Nanobody edits against the RelE toxin

Target, the RelE cytotoxic translational repressor from Alphaproteobacteria: MSKPLHTVVETPDYVADAKRAGTTEAERQRSVDTYAKTPDYGDEIQGSGGFRKGRVAGRGKGRSGGYRVVSIYLDETTPVFLVAVLSKGDRENFTDAEVAEFKKVATAIKSARRRSKQR

Starting nanobody, numbered sequentially along the chain: DVQLVESGGGLVQAGGSLRVSCAASGRTSSIRAMGWFRQAPGKEREFVAAISSSDGSTYYADSVKGRFTISRDSAKNTVYLQMNSLKPEDTAVYYCAALPFNLYYLLHMDELYSYWGQGTQVTVSS

The predicted pose of the binder on its target:
């Protein structure tokens, strides 16, 4: 039997990035479907506390020809957040400062979820 | 790398209005959202309002909705909070904060904000 689909949230920044990258609504829906089926899709950004980067295929291209998506996956009960699309020519790696910011965000989400569950 | 400076606080009579400002400087291109929080003596810091840099969407705490308006001047990297119909319970230090990601409905969470100003006192007398 197929696994239940995971909740995916497209953040406003992600939507803006994706439109600037020239994605269609159909391509954005395929990205949502990818993360709904595979919430830990892509490679973990080491030290980020749950941020991941991955390529999602574009029209008529393999995964290497698609867009680079930044996401957050924390656990099975937390929505996956799509937070950015990386531009062509962006560096493949994030700086230590950028990763530290990612860690703060991931920690804040985890803290907010714990407080919500305790209420 | 990002500095936030609030201004415009002061003493105002109940029912009055006041506008506070927050100017951002430094690496401002990294800012995706800015918000206002407030803290009264003996209370936890609470969310007031936020505005997205990406689409200009605004978000408000229920306690201020309809009375406060957040706005942004992107040319000046400045965010404003227009506070109308002020009540004594609005008395607090108002803090500006900035966030490098706009995480949808999570903008009320102070843990997400990476940069903070020093605060400006708003006092509403009855």
């Amino acid at each position: 039997m197929s696994k239940p689909l995971h909740t995916v949230v497209e953040t406003p920044d992600y939507v803006a990035d994706a439109k600037r990258a020239g994605t269609t609504e159909a391509e954005r829906q395929r990205s949502v479907d990818t993360y709904a089926k595979t919430p830990d899709y892509g490679d973990e950004i080491q030290g980020s506390g749950g941020f991941r980067k991955g390529r999602v295929a574009g029209r008529g291209k393999g995964r290497s020809g698609g867009y680079r998506v930044v996401s957050i996956y924390l656990d099975e009960t937390t929505p996956v957040f799509l937070v950015a699309v990386l531009s062509k020519g962006d560096r493949e790696n994030f700086t230590d400062a950028e990763v530290a910011e990612f860690k703060k965000v991931a920690t804040a989400i985890k803290s907010a979820r714990r407080r919500s569950k305790q209420r | 790398d990002v500095q936030l400076v609030e201004s415009g606080g002061g003493l105002v009579q109940a029912g009055g209005s006041l506008r506070v400002s927050c100017a951002a400087s430094g690496r401002t291109s990294s800012i995706r959202a800015m918000g206002w929080f407030r803290q009264a003596p003996g209370k936890e810091r609470e969310f007031v309002a936020a505005i997205s840099s990406s689409d200009g969407s605004t978000y408000y705490a229920d306690s201020v909705k309809g009375r406060f308006t957040i706005s942004r001047d992107s040319a000046k990297n400045t965010v404003y909070l227009q506070m109308n119909s002020l009540k004594p319970e609005d008395t607090a230090v108002y803090y500006c904060a900035a966030l490098p990601f706009n995480l949808y409905y999570l903008l009320h969470m102070d843990e997400l904000y990476s940069y903070w100003g020093q605060g400006t006192q708003v006092t509403v007398s009855s």

All structures here are models, and the effects on binding are estimates that no experiment has tested.

Round 1. Q: Does Y105F, in CDR3, make the nanobody a better predicted binder? A: No, it is about the same. The starting design has no reliable pose. Without the hydroxyl, the binder's ring rests against target F81, but the contact brings no clear gain. The starting design remains the template.

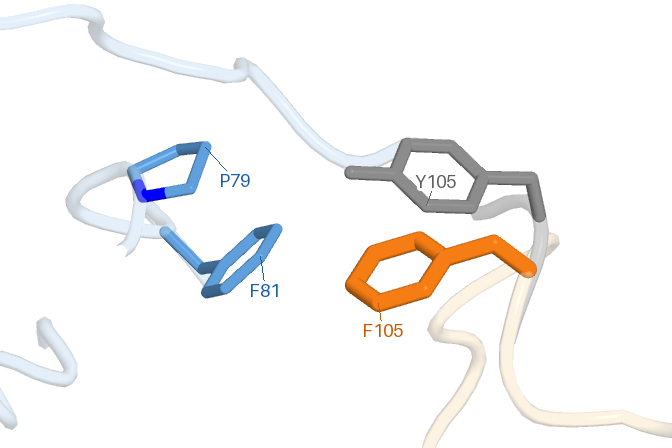
Y105F near target P79 and F81, with the old side chain gray, the new one orange and target residues blue. Each close-up shows one of several predicted models, with close polar atoms joined by dashes; the description keeps to bonds found in a majority of the models.

Round 2. Q: N102S with S114N, both in CDR3: keep or toss? A: Keep; predicted binding improves. The binder now settles into a pose, with its S102 backbone hydrogen-bonding to target D13 and its N114 lying against target E101. Small polar residues plausibly suit these acidic sites, though neither edit can be credited alone. Both enter the template.

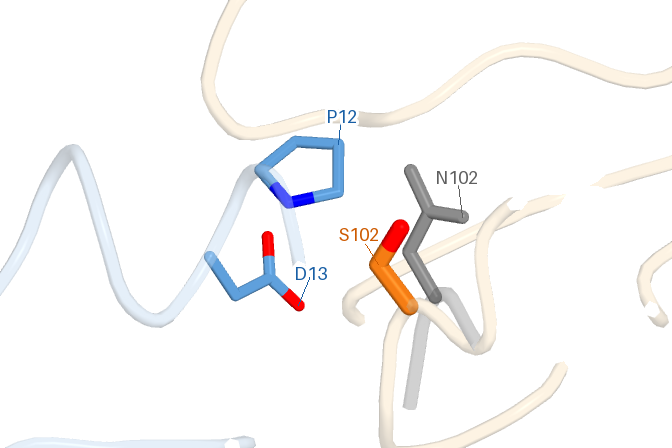
N102S beside target P12 and D13.

Round 3. Q: Is the F101V variant, altered in CDR3, a stronger or weaker predicted binder than the template? A: Weaker. The binder's phenylalanine touches target F51, V83 and F102, while valine reaches only the first two. Binder L103 picks up target I109, but in this template the lost aromatic contact may matter more. The edit is dropped.

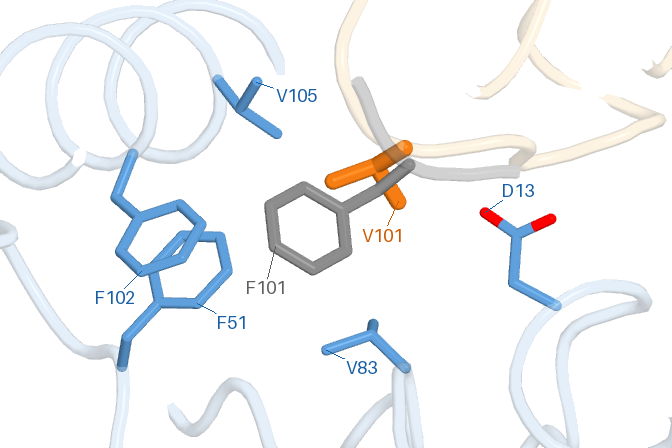
F101V among target D13, F51, V83, F102 and V105.

Round 4. Q: Would Y105F, made on the current template, be expected to bind less well? A: No, about as well. The binder's ring stays on target F81 and trades target V9 for I109. Elsewhere the binder gains a contact with target K104 and loses others with P12, A108 and A112. The hydroxyl seems dispensable, and the template stands.

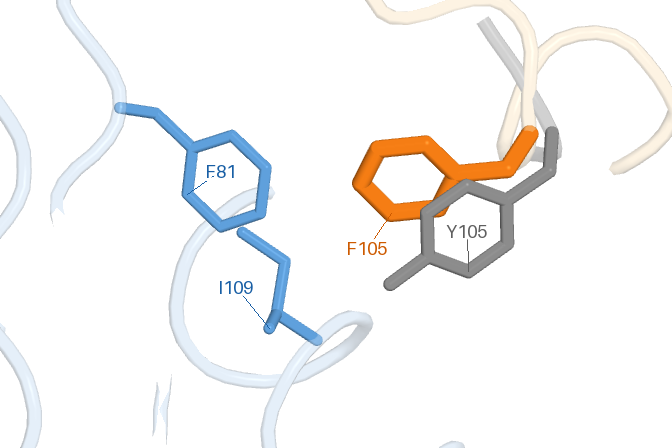
Y105F by target F81 and I109, with the old binder laid onto the new pose.

Round 5. Q: If L112A were made in CDR3, would predicted binding suffer? A: No, it would improve greatly. Leucine presses against V105 and A108 on a target helix, whereas alanine only grazes them and K104. Binder R27 gains a salt bridge to target E101, binder S102 another hydrogen bond to target D13, and binder L106 a contact with target A108, although two other packing contacts go. Removing bulk may let the loop seat better. L112A joins the template.

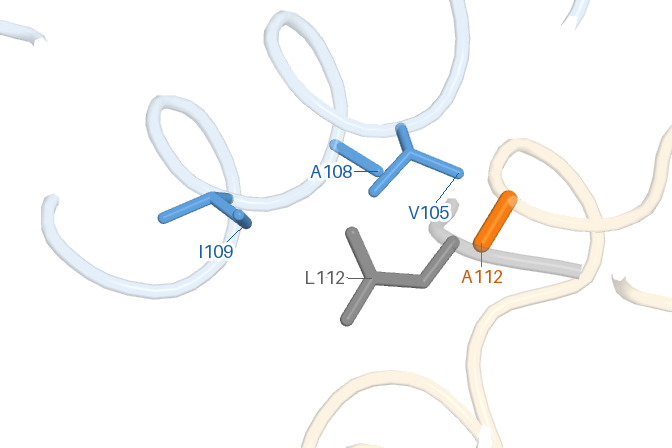
L112A facing target V105, A108 and I109.

Round 6. Q: Should R32K in CDR1, with M109L in CDR3, bind worse than the template? A: Yes, worse in the model. Lysine still touches target D13 but loses arginine's salt bridge to target D17. Leucine merely brushes target A108 and A112, where methionine fits closely, and binder Y113 loses its backbone hydrogen bond to target K104. Any of these losses could contribute. Neither edit stays.

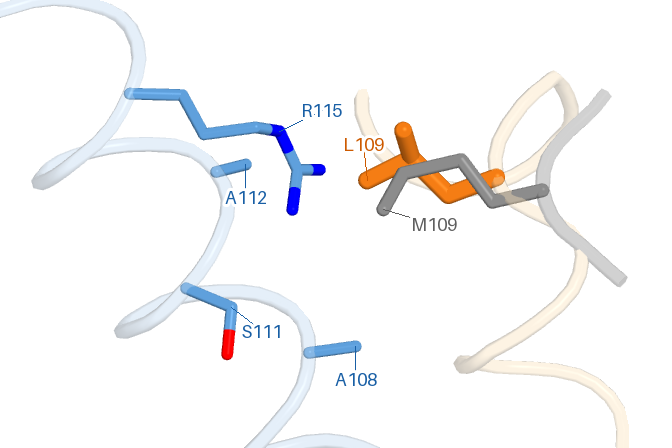
M109L opposite target A108, S111, A112 and R115.

Round 7. Q: Do R27H in CDR1 and D55Y in CDR2 make a better predicted binder? A: No, a far worse one, with no dependable pose. In the template, binder R27 pairs with target E101 and binder D55 touches target P12. Shorter, mostly neutral histidine is probably a poor substitute in a salt bridge, and tyrosine may crowd the proline. Both are discarded.

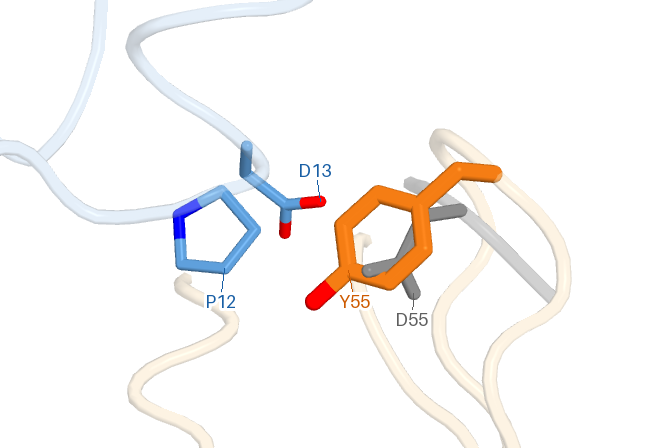
D55Y near target P12 and D13.

Round 8. Q: R27I in CDR1 with Y105D in CDR3: keep or toss? A: Toss; predicted binding worsens sharply. Neither new residue holds a lasting contact with the target. Isoleucine cannot replace the salt bridge to target E101, and aspartate puts a charge where a ring covered nonpolar target F81 and A112. Either mismatch could explain the drop.

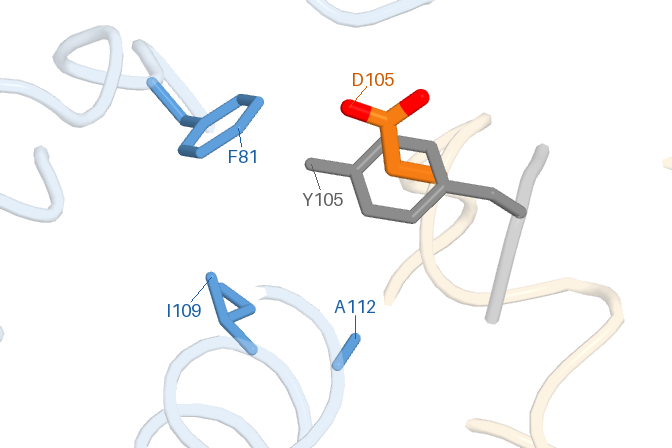
Y105D beside target F81, I109 and A112.

Round 9. Q: With P100L and Y113W in CDR3, is the binder predicted to be stronger or weaker? A: Weaker. Leucine touches target E101 as proline does, but tryptophan loses the backbone hydrogen bond to target K104. Binder N114 gains a hydrogen bond to target E101, while binder R27 and Y115 lose their polar links to it and binder L106 leaves target A108. The added bulk may shift the loop. The template is unchanged.

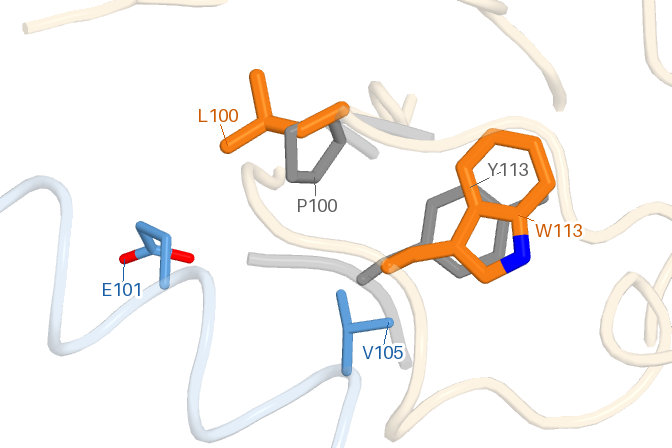
P100L and Y113W near target E101 and V105.

Round 10. Q: Would S30F in CDR1, with F101S in CDR3, be expected to bind less well? A: No, about as well. At binder position 101, serine keeps target V105 but gives up F51, V83 and F102. At binder position 30, previously without a stable contact, the new ring lies against target F94, E98, E101 and F102. Gain and loss may cancel, or both may be minor. Neither edit is adopted.

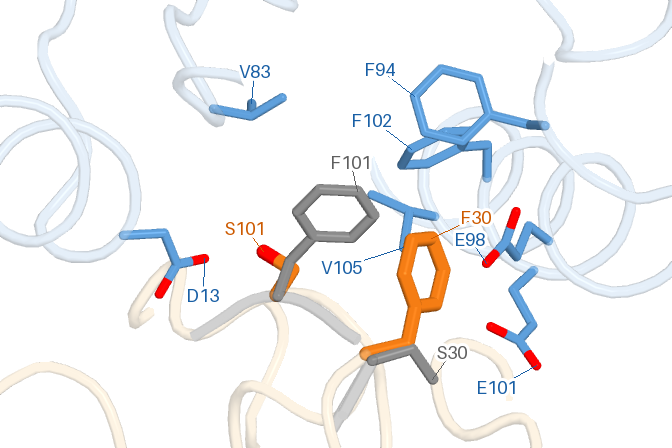
F101S and S30F with target D13, V83, F94, E98, E101, F102 and V105.

Round 11. Q: If F101S and Y115K were made together in CDR3, would predicted binding suffer? A: Yes, severely, and the pose becomes uncertain. The edits remove one ring from the target's nonpolar patch around V83 and another that packs against and hydrogen-bonds to target E101. Lysine's favorable charge does not rescue the pair. Round 10 tolerates F101S, which casts suspicion on Y115K, although S30F may have compensated there. Both edits are dropped.

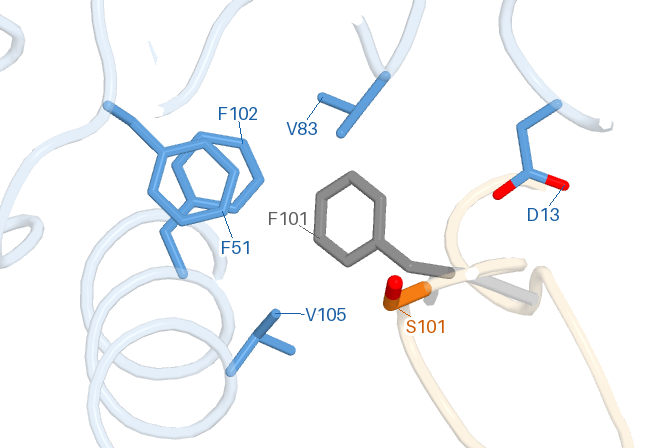
F101S near target D13, F51, V83, F102 and V105, with the variant laid onto the earlier design's pose.

Round 12. Q: Should R32K alone, in CDR1, bind worse than the template? A: Yes, it is predicted to. Contact with target D13 survives and binder E111 gains one with target A108, but the salt bridge to target D17 disappears again. Since the charge is unchanged, arginine's reach and broad guanidinium group probably matter. Binder R32 stays.

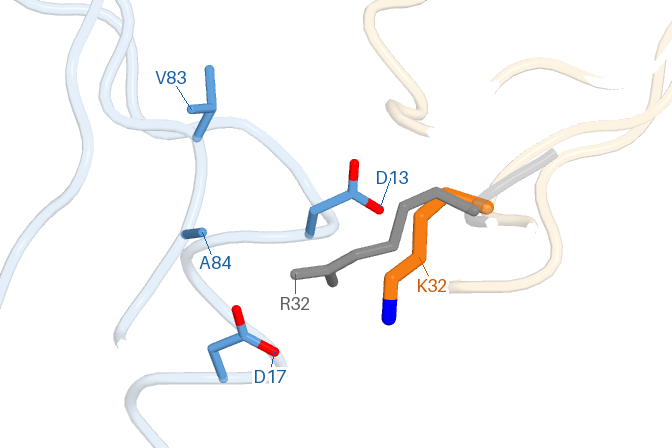
R32K with target D13, D17, V83 and A84.

Round 13. Q: Do L103T and Y115H, both in CDR3, make a better predicted binder? A: No, a much worse one, lacking a trustworthy pose. Binder L103 nestles among target T11, F81 and I109, a largely nonpolar site that smaller, polar threonine would likely fill poorly. Histidine may also fail to reproduce tyrosine's hydrogen bond to target E101. Their shares cannot be separated, and neither is kept.

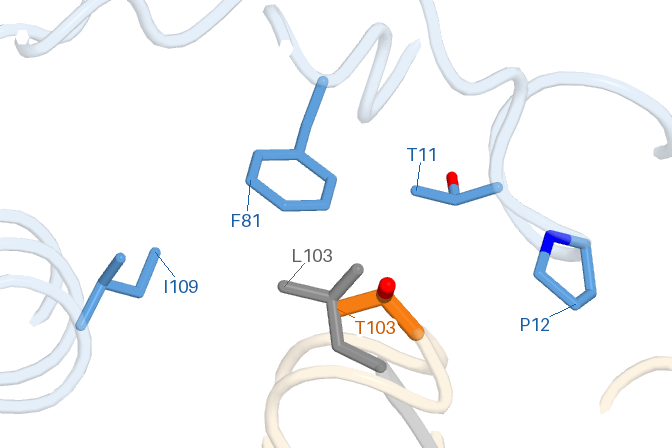
L103T among target T11, P12, F81 and I109.

Round 14. Q: F101V in CDR3, on the current template: keep or toss? A: Keep; predicted binding improves. Valine retains target V105 while giving up F51, V83 and F102, so the contacts do not explain the gain. The same edit hurts in round 3, before L112A, which suggests that the preferred size here depends on how the rest of the loop sits. F101V enters the template.

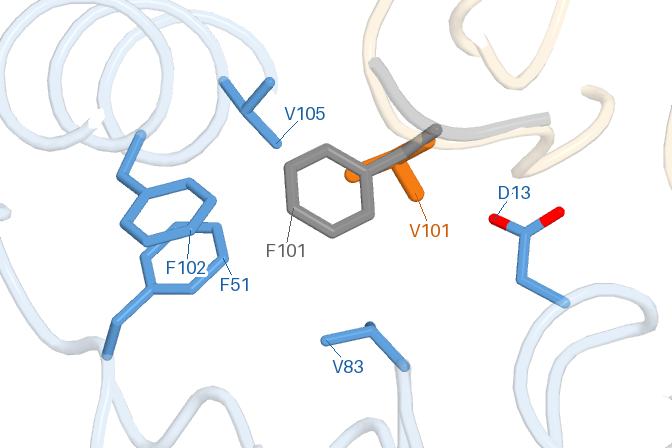
F101V alongside target D13, F51, V83, F102 and V105.

Round 15. Q: Is the variant with P100I and Y105F, both in CDR3, a stronger or weaker predicted binder? A: Stronger. Where proline touches only target V105, isoleucine also reaches target E101 and F102. Phenylalanine adds target I109 to F81 and A112, and binder N114 gains a hydrogen bond to the backbone of target E101. Fuller packing along the helix is a plausible cause. Y105F is neutral on earlier templates, but neither edit is isolated on this one. Both are kept.

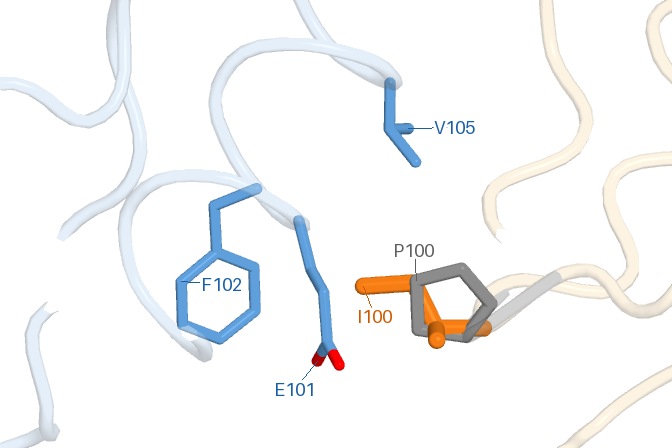
P100I against target E101, F102 and V105.

The best design overall carries P100I, V101 in place of F101, N102S, Y105F, L112A and S114N. It has a confidently modelled interface and is predicted to bind far better than the start.

Final nanobody: DVQLVESGGGLVQAGGSLRVSCAASGRTSSIRAMGWFRQAPGKEREFVAAISSSDGSTYYADSVKGRFTISRDSAKNTVYLQMNSLKPEDTAVYYCAALIVSLYFLLHMDEAYNYWGQGTQVTVSS

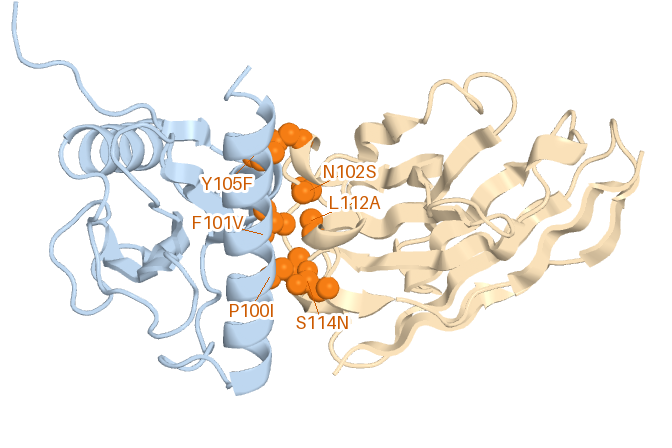
The final complex, with the target pale blue, the binder pale orange and side chains that differ from the start as orange spheres.

For this target, the predictions favor a nonpolar CDR3 face bordered by polar contacts. Binder I100, V101, L103, F105, L106 and M109 cover target strand residue F81 and helix residues F102, V105, A108, I109 and A112. Binder position 105 accepts either tyrosine or phenylalanine. Position 112 does better with alanine than leucine, and with that alanine present, position 101 prefers valine to phenylalanine.

Around this face, the models favor arginine at binder positions 32 and 27, pairing with target D17 and E101. Binder S54 and S102 hydrogen-bond to target D13, binder N114 and Y115 hold target E101, and binder E111 pairs with target R115.

The predictions argue most directly against lysine at binder position 32 and leucine at 112. Paired edits also caution against replacing binder R27 or Y115, making 103 polar, putting a charge at 105, or adding bulk at 55 or 113.